Researcher: The target is a glutaredoxin domain-containing protein from Rhabditidae, with this sequence: MGGSASTPPKPALSEHSKQIVEEVKQHAVVIYTKDGCGYCVKAKNELYEDGITYTEKNLNTVAKVIPNPQEYINGLMDLTRQRTVPQIFICGKFVGGYTELNALRPNLAKILETCSLDKGETLRREFASKI

The starting design is a 65-residue minibinder: SRAERAERIVERRFPRLYARQSDFFRDFFRNYFRQRGGSASDEEEIAAALKTALLFFPEEIERLQ

The predicted pose of the binder on its target:
Amino acid sequence: MGGSASTPPKPALSEHSKQIVEEVKQHAVVIYTKDGCGYCVKAKNELYEDGITYTEKNLNTVAKVIPNPQEYINGLMDLTRQRTVPQIFICGKFVGGYTELNALRPNLAKILETCSLDKGETLRREFASKI
Amino acid sequence: SRAERAERIVERRFPRLYARQSDFFRDFFRNYFRQRGGSASDEEEIAAALKTALLFFPEEIERLQ
């Protein structure tokens, strides 16, 4: 085997990645989407059906209103190490896409209650360790 | 099953957390692996599932007490 190099070194966070870290901490659930994304629709429908408030950040819309949209998108993808949408953050933590959201579904409301009690240290520490 | 294997790993590594949250881990792993079908890369998928499931219990990790 090629040793421990199977996981690339974590890159330093860009300014856009750092901005995104702070943005996702401001909402209990943040979902990044694109137009025409079927799993994004499934994710939003599940959140709606379960009465869970979420903040949608559609990358097509974001691209129209910021000066460097590709750098913003690159910052997101570098942060999460995922190139597909949806990209879902819960309590400031990146959980993944639709598969992970669906797996959390029976317990998501309870998790969100716990998040409002958690202090930012835990979330910041996990993010700083580049999870 | 992969779901059962993941659940036993949590029970072994974090017994106090598992005693308190066994329903969460059972639900999460069953739902996670139902969507993903059987795979020859079980170890990698189990590790990914564990990483996601444990995101929400940093204070409960036994190592930190």

How does it sit on the target?

Modeller: The structures are computer models, and every effect on binding is predicted from them, not measured. The binder's second helix lies along a largely helical patch of the target. Binder F24 rests against target L104, N107 and I111, F28 against A103 and L104, N31 against A103, and Y32 against T99, E100 and A103. Binder D27 hydrogen-bonds to target N107, and Q35 to target N102 and the T99 backbone.

Further along the binder, R36 meets target T99, T52 meets target E100, and L55 lies on the target's strand residues K93 and V95. Binder F56 nestles among target I90, K93, V95, L104 and I111.

Researcher: How would binding shift if the binder took on T52I, in its third helix?

Modeller: It would probably not shift. Isoleucine leans on target E100 as threonine does, suggesting that the hydroxyl is dispensable. Binder R36 gains a salt bridge to E100 while binder Y32 loses contact with it, for no net benefit. The starting design remains the running best.

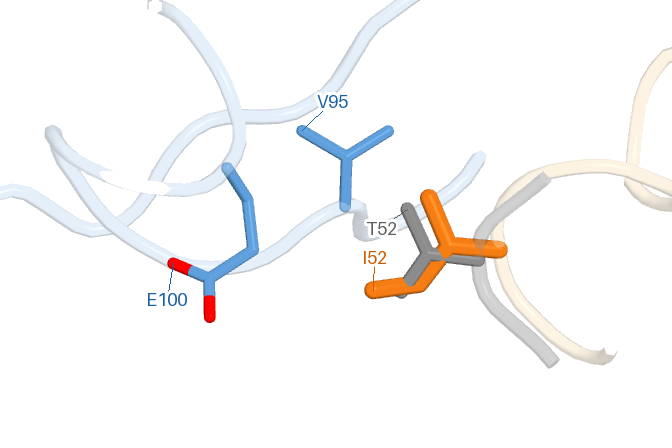
T52I beside target V95 and E100, with the old side chain gray, the new one orange and target residues blue. Each close-up shows one of several predicted models, with close polar atoms joined by dashes; the discussion ignores those that don't recur across predictions.

Researcher: Does L55E, in the same helix, compromise recognition of the target?

Modeller: Yes, predicted recognition is badly compromised. Leucine covers target K93 and V95, whereas the glutamate design has no reliable placement. Although lysine could offer a charge partner, a carboxylate is probably a poor cover for the nonpolar valine.

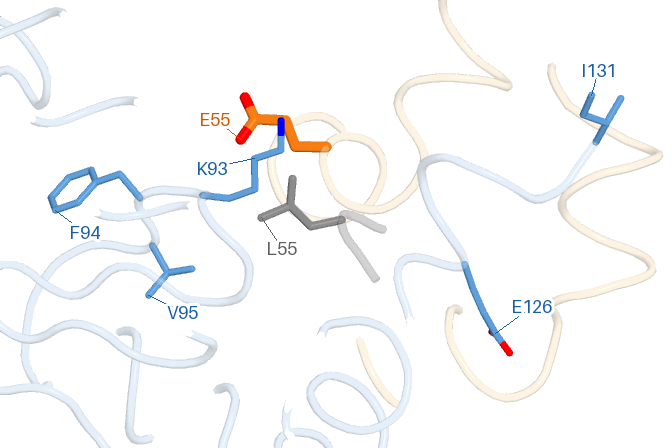
L55E with target K93, F94 and V95.

Researcher: Describe the change in predicted affinity from F28W, in the second helix.

Modeller: Predicted affinity falls sharply. Phenylalanine fits against target A103 and L104, but with tryptophan the binder's position becomes uncertain. The larger double ring may not fit where the two helices meet.

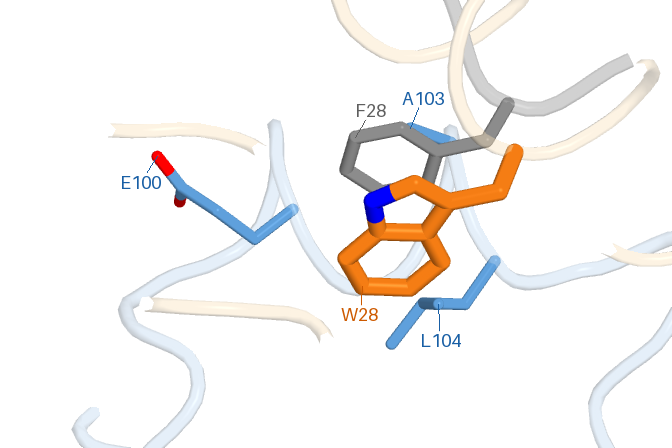
F28W laid onto the earlier design's pose, with target E100, A103 and L104.

Researcher: How does the F24N design, altered a turn earlier, bind compared with the running best?

Modeller: It is predicted to bind far more weakly. The ring lies against target L104, N107 and I111, and with asparagine no dependable arrangement emerges. A small polar amide presumably cannot replace that hydrophobic cover.

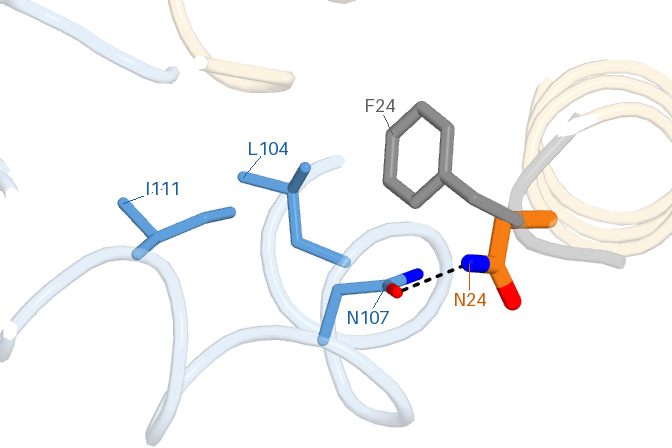
F24N with target L104, N107 and I111.

Researcher: How would binding shift with L55M?

Modeller: It would likely weaken. Methionine keeps the contact with target K93 but loses V95, and binder Q35 loses its hydrogen bond to the target T99 backbone. Being hydrophobic seems insufficient here; leucine's branched shape may suit the strand surface better.

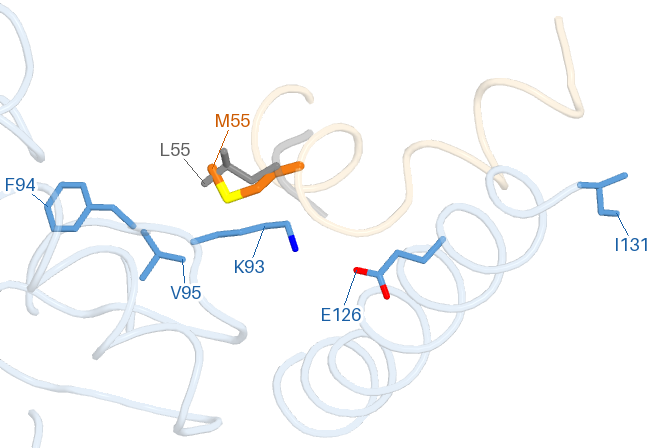
L55M with target K93, F94 and V95.

Researcher: Does F56I, in the loop after the third helix, compromise recognition?

Modeller: Yes, severely, according to the prediction. Phenylalanine spans target I90, K93 and V95 on the strands and L104 and I111 on the helices. The isoleucine design cannot be placed with confidence, perhaps because a shorter, branched side chain cannot bridge that space.

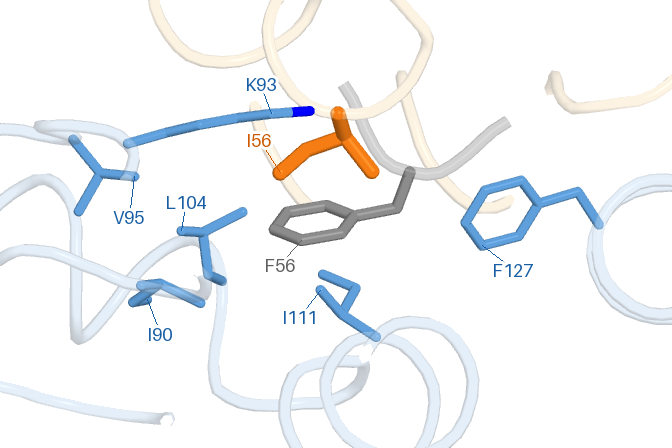
F56I among target I90, K93, V95, L104 and I111.

Researcher: What happens to predicted affinity with N31R, in the second helix?

Modeller: Predicted affinity rises. Asparagine touches only target A103. Arginine keeps that contact, extends to target P106, and hydrogen-bonds to both the side chain and backbone of N102. Its reach and hydrogen-bond donors apparently outweigh the nearby positive charge of target R105. This design becomes the running best.

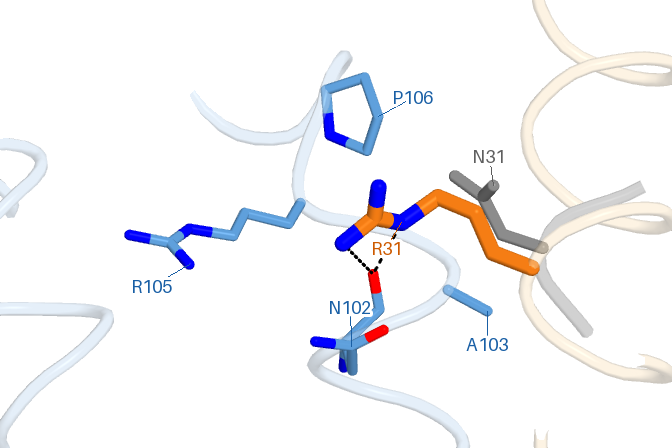
N31R with target N102, A103, R105 and P106.

Researcher: How does the R31E design bind compared with that running best?

Modeller: It is expected to bind much more weakly. Only the contact with target A103 survives, without the N102 hydrogen bonds or P106 packing. Glutamate might look like a partner for target R105, but no salt bridge appears, and it cannot donate hydrogen bonds as arginine does.

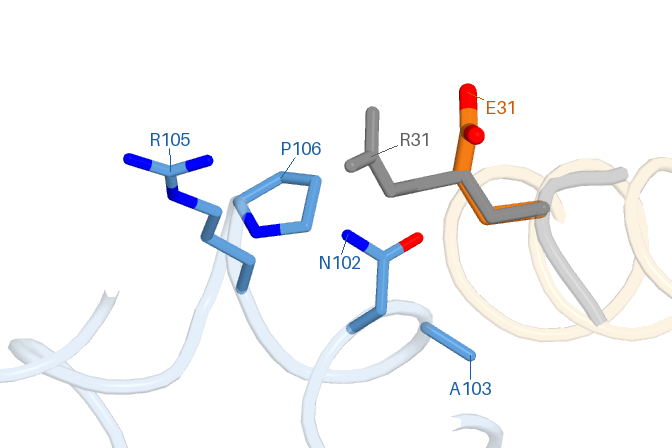
R31E with target N102, A103, R105 and P106.

Researcher: How would binding shift if the binder took on Q35R, at the end of the second helix?

Modeller: It would probably stay about the same. Glutamine packs against target T99 and N102 and hydrogen-bonds to both, while arginine makes no lasting contact. The contacts don't explain why that loss costs so little. Q35 stays.

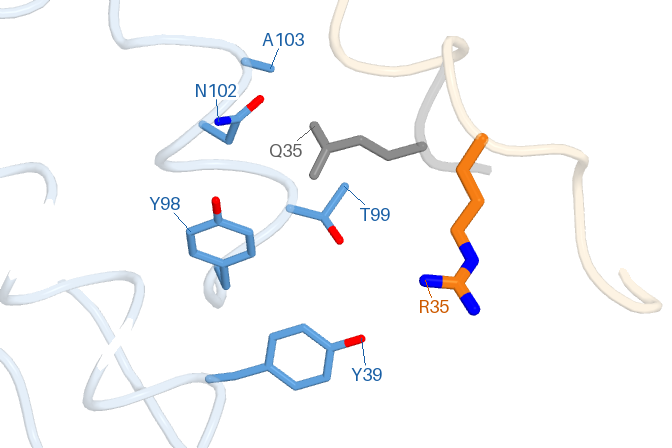
Q35R with target Y98, T99, N102 and A103.

Researcher: Does R31V compromise recognition of the target?

Modeller: Yes, modelled recognition suffers. Valine sits against target N102 and A103, but it forms no hydrogen bonds there and misses P106. Close nonpolar packing seems an incomplete substitute for arginine's long reach and polar tip.

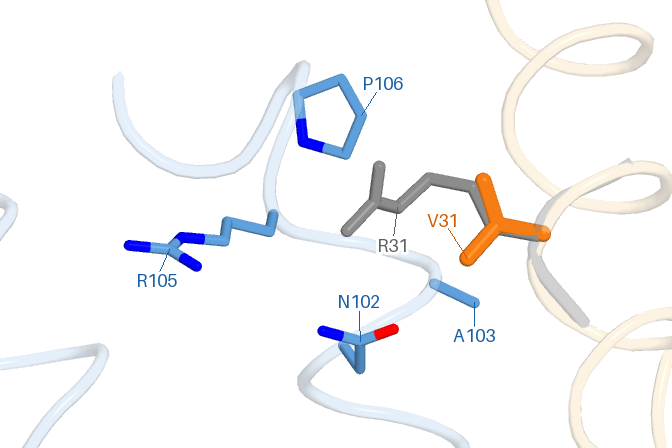
R31V with target N102, A103, R105 and P106.

Researcher: Describe the change in predicted affinity from P58E, in the fourth helix.

Modeller: Predicted affinity rises. Proline has no persistent contact with the target, and glutamate only grazes target K93, so direct contacts explain little. Attraction to the lysine or a less constrained backbone could contribute. The replacement joins N31R in the running best.

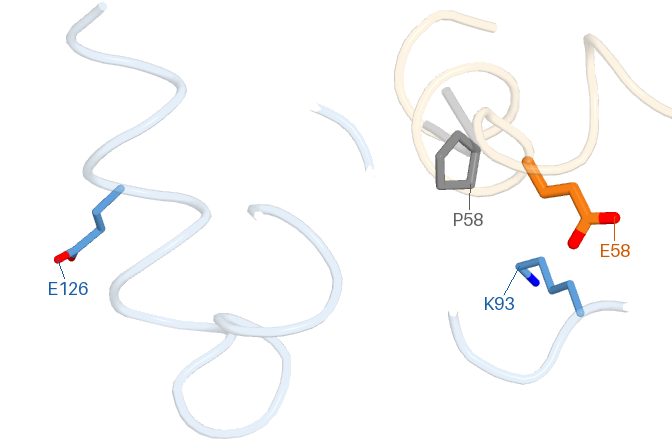
P58E with target K93 and E126.

Researcher: How does the E59D design, altered at the next position, compare with the running best?

Modeller: It is predicted to bind about as tightly. Neither residue holds a contact with the target, and the negative charge is preserved, so the shorter side chain probably matters little. E59 is kept.

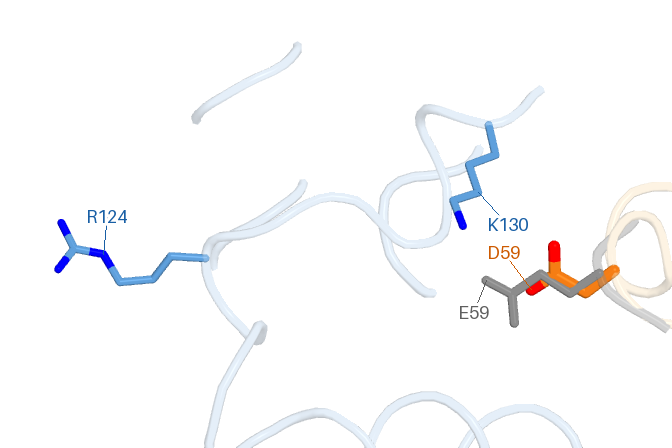
E59D with target R124 and K130.

Researcher: How would binding shift with R31N, restoring the starting residue while keeping E58?

Modeller: It would likely weaken. Asparagine retains target A103 but gives up P106 and the hydrogen bonds to N102, and binder R36 comes away from target T99. Arginine therefore appears to help with or without E58.

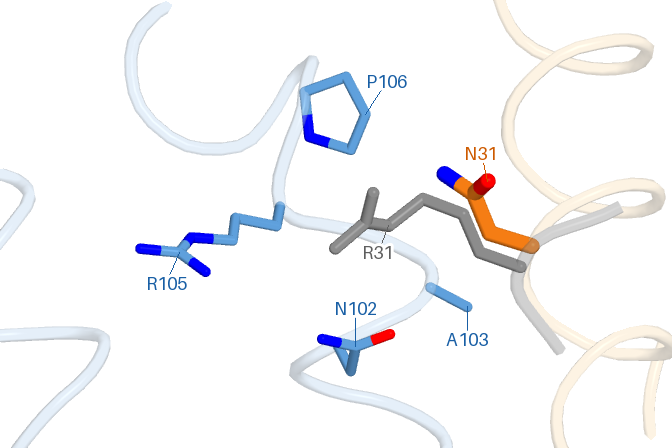
R31N with target N102, A103, R105 and P106.

Researcher: Does L55Y compromise recognition?

Modeller: Yes, predicted recognition drops steeply. Like methionine, tyrosine touches target K93 but loses V95. Neighbouring binder F56 also loses its contact with K93, so the bulky ring may disturb the packing next door as well as its own.

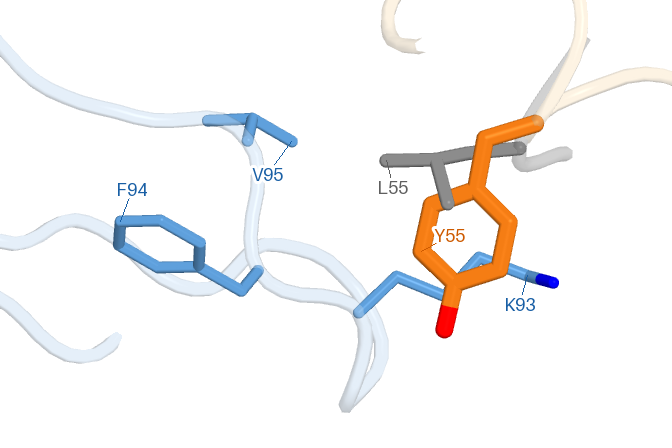
L55Y with target K93, F94 and V95.

Researcher: What does F28Y do to predicted affinity?

Modeller: Predicted affinity holds steady. Tyrosine lies against target A103 and L104 as phenylalanine does, suggesting room for a hydroxyl though not for tryptophan's extra ring. Binder D27 regains a hydrogen bond to target N107 that the running best lacks, without clear benefit. F28 stays.

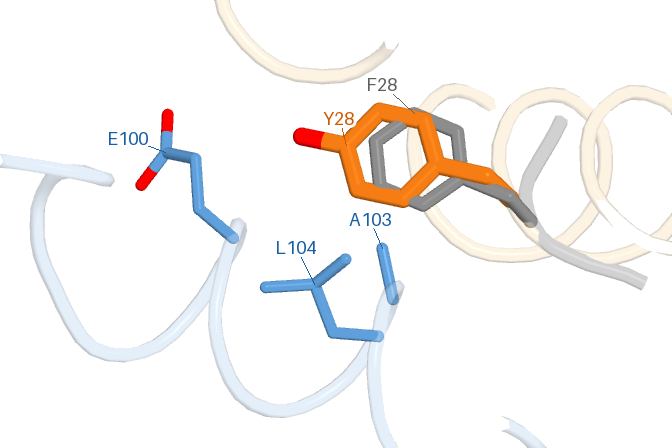
F28Y with target E100, A103 and L104.

Researcher: Describe how the F56R design binds compared with the running best.

Modeller: It is computed to bind far more weakly. Phenylalanine's seat among target I90, K93, V95, L104 and I111 gives way to a complex with no trustworthy arrangement. A positive charge is probably unwelcome in a mostly hydrophobic site bordered by lysine.

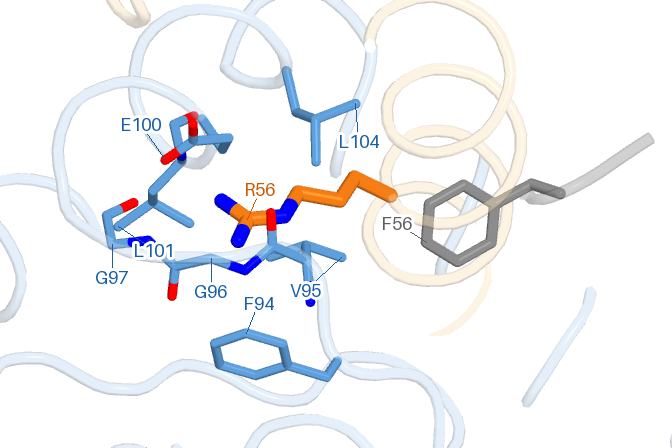
F56R laid onto the earlier design's pose, with target F94, V95, E100 and L104.

Researcher: How would binding shift if the binder took on R31D?

Modeller: It would likely weaken greatly. Aspartate touches only target A103, losing P106 and the N102 hydrogen bonds, and the binder shifts on the target. Asparagine has the same contact at a smaller cost, so, taken with glutamate, this suggests that negative charge adds a penalty here.

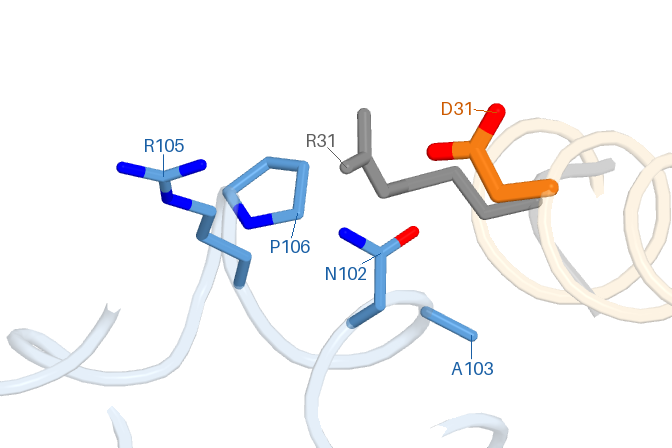
R31D with target N102, A103, R105 and P106.

Researcher: Which design is best overall?

Modeller: The one carrying N31R and P58E. It is predicted to bind far better than the starting design, and its interface is modelled with confidence.

Its sequence is: SRAERAERIVERRFPRLYARQSDFFRDFFRRYFRQRGGSASDEEEIAAALKTALLFFEEEIERLQ

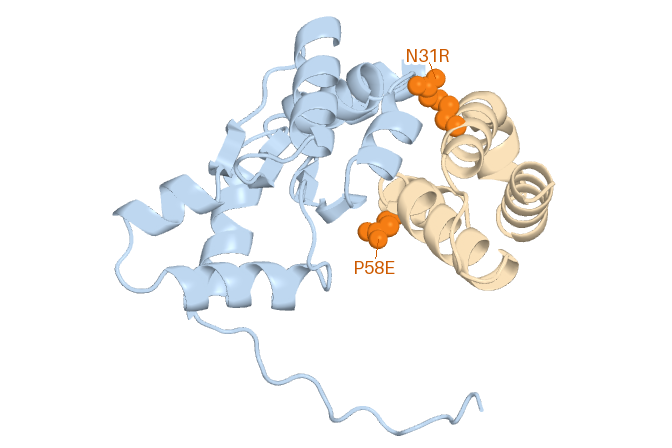
The whole final complex, with the target pale blue, the binder pale orange, and the N31R and P58E side chains as orange spheres.

Researcher: What does this target want from a binder?

Modeller: The predictions favor closely fitted hydrophobic side chains over target V95, A103, L104 and I111. On the binder, that means phenylalanine at 24 and 56, phenylalanine or tyrosine at 28, and leucine at 55, the only residue tried there that is seen to reach V95. Beside this core, they favor arginine at 31, hydrogen-bonding to target N102 and reaching P106, and glutamate over proline at 58, for less certain reasons. Binder positions 35, 52 and 59 each tolerate the one replacement tried, without gain.

The predictions argue against asparagine at 24 and against the charged residues tried at 55 and 56. They also disfavor hydrophobic residues of a different shape: tryptophan at 28, methionine or tyrosine at 55, and isoleucine at 56. At 31, every shorter side chain tried falls behind arginine, and the acidic ones most of all, despite target R105 nearby.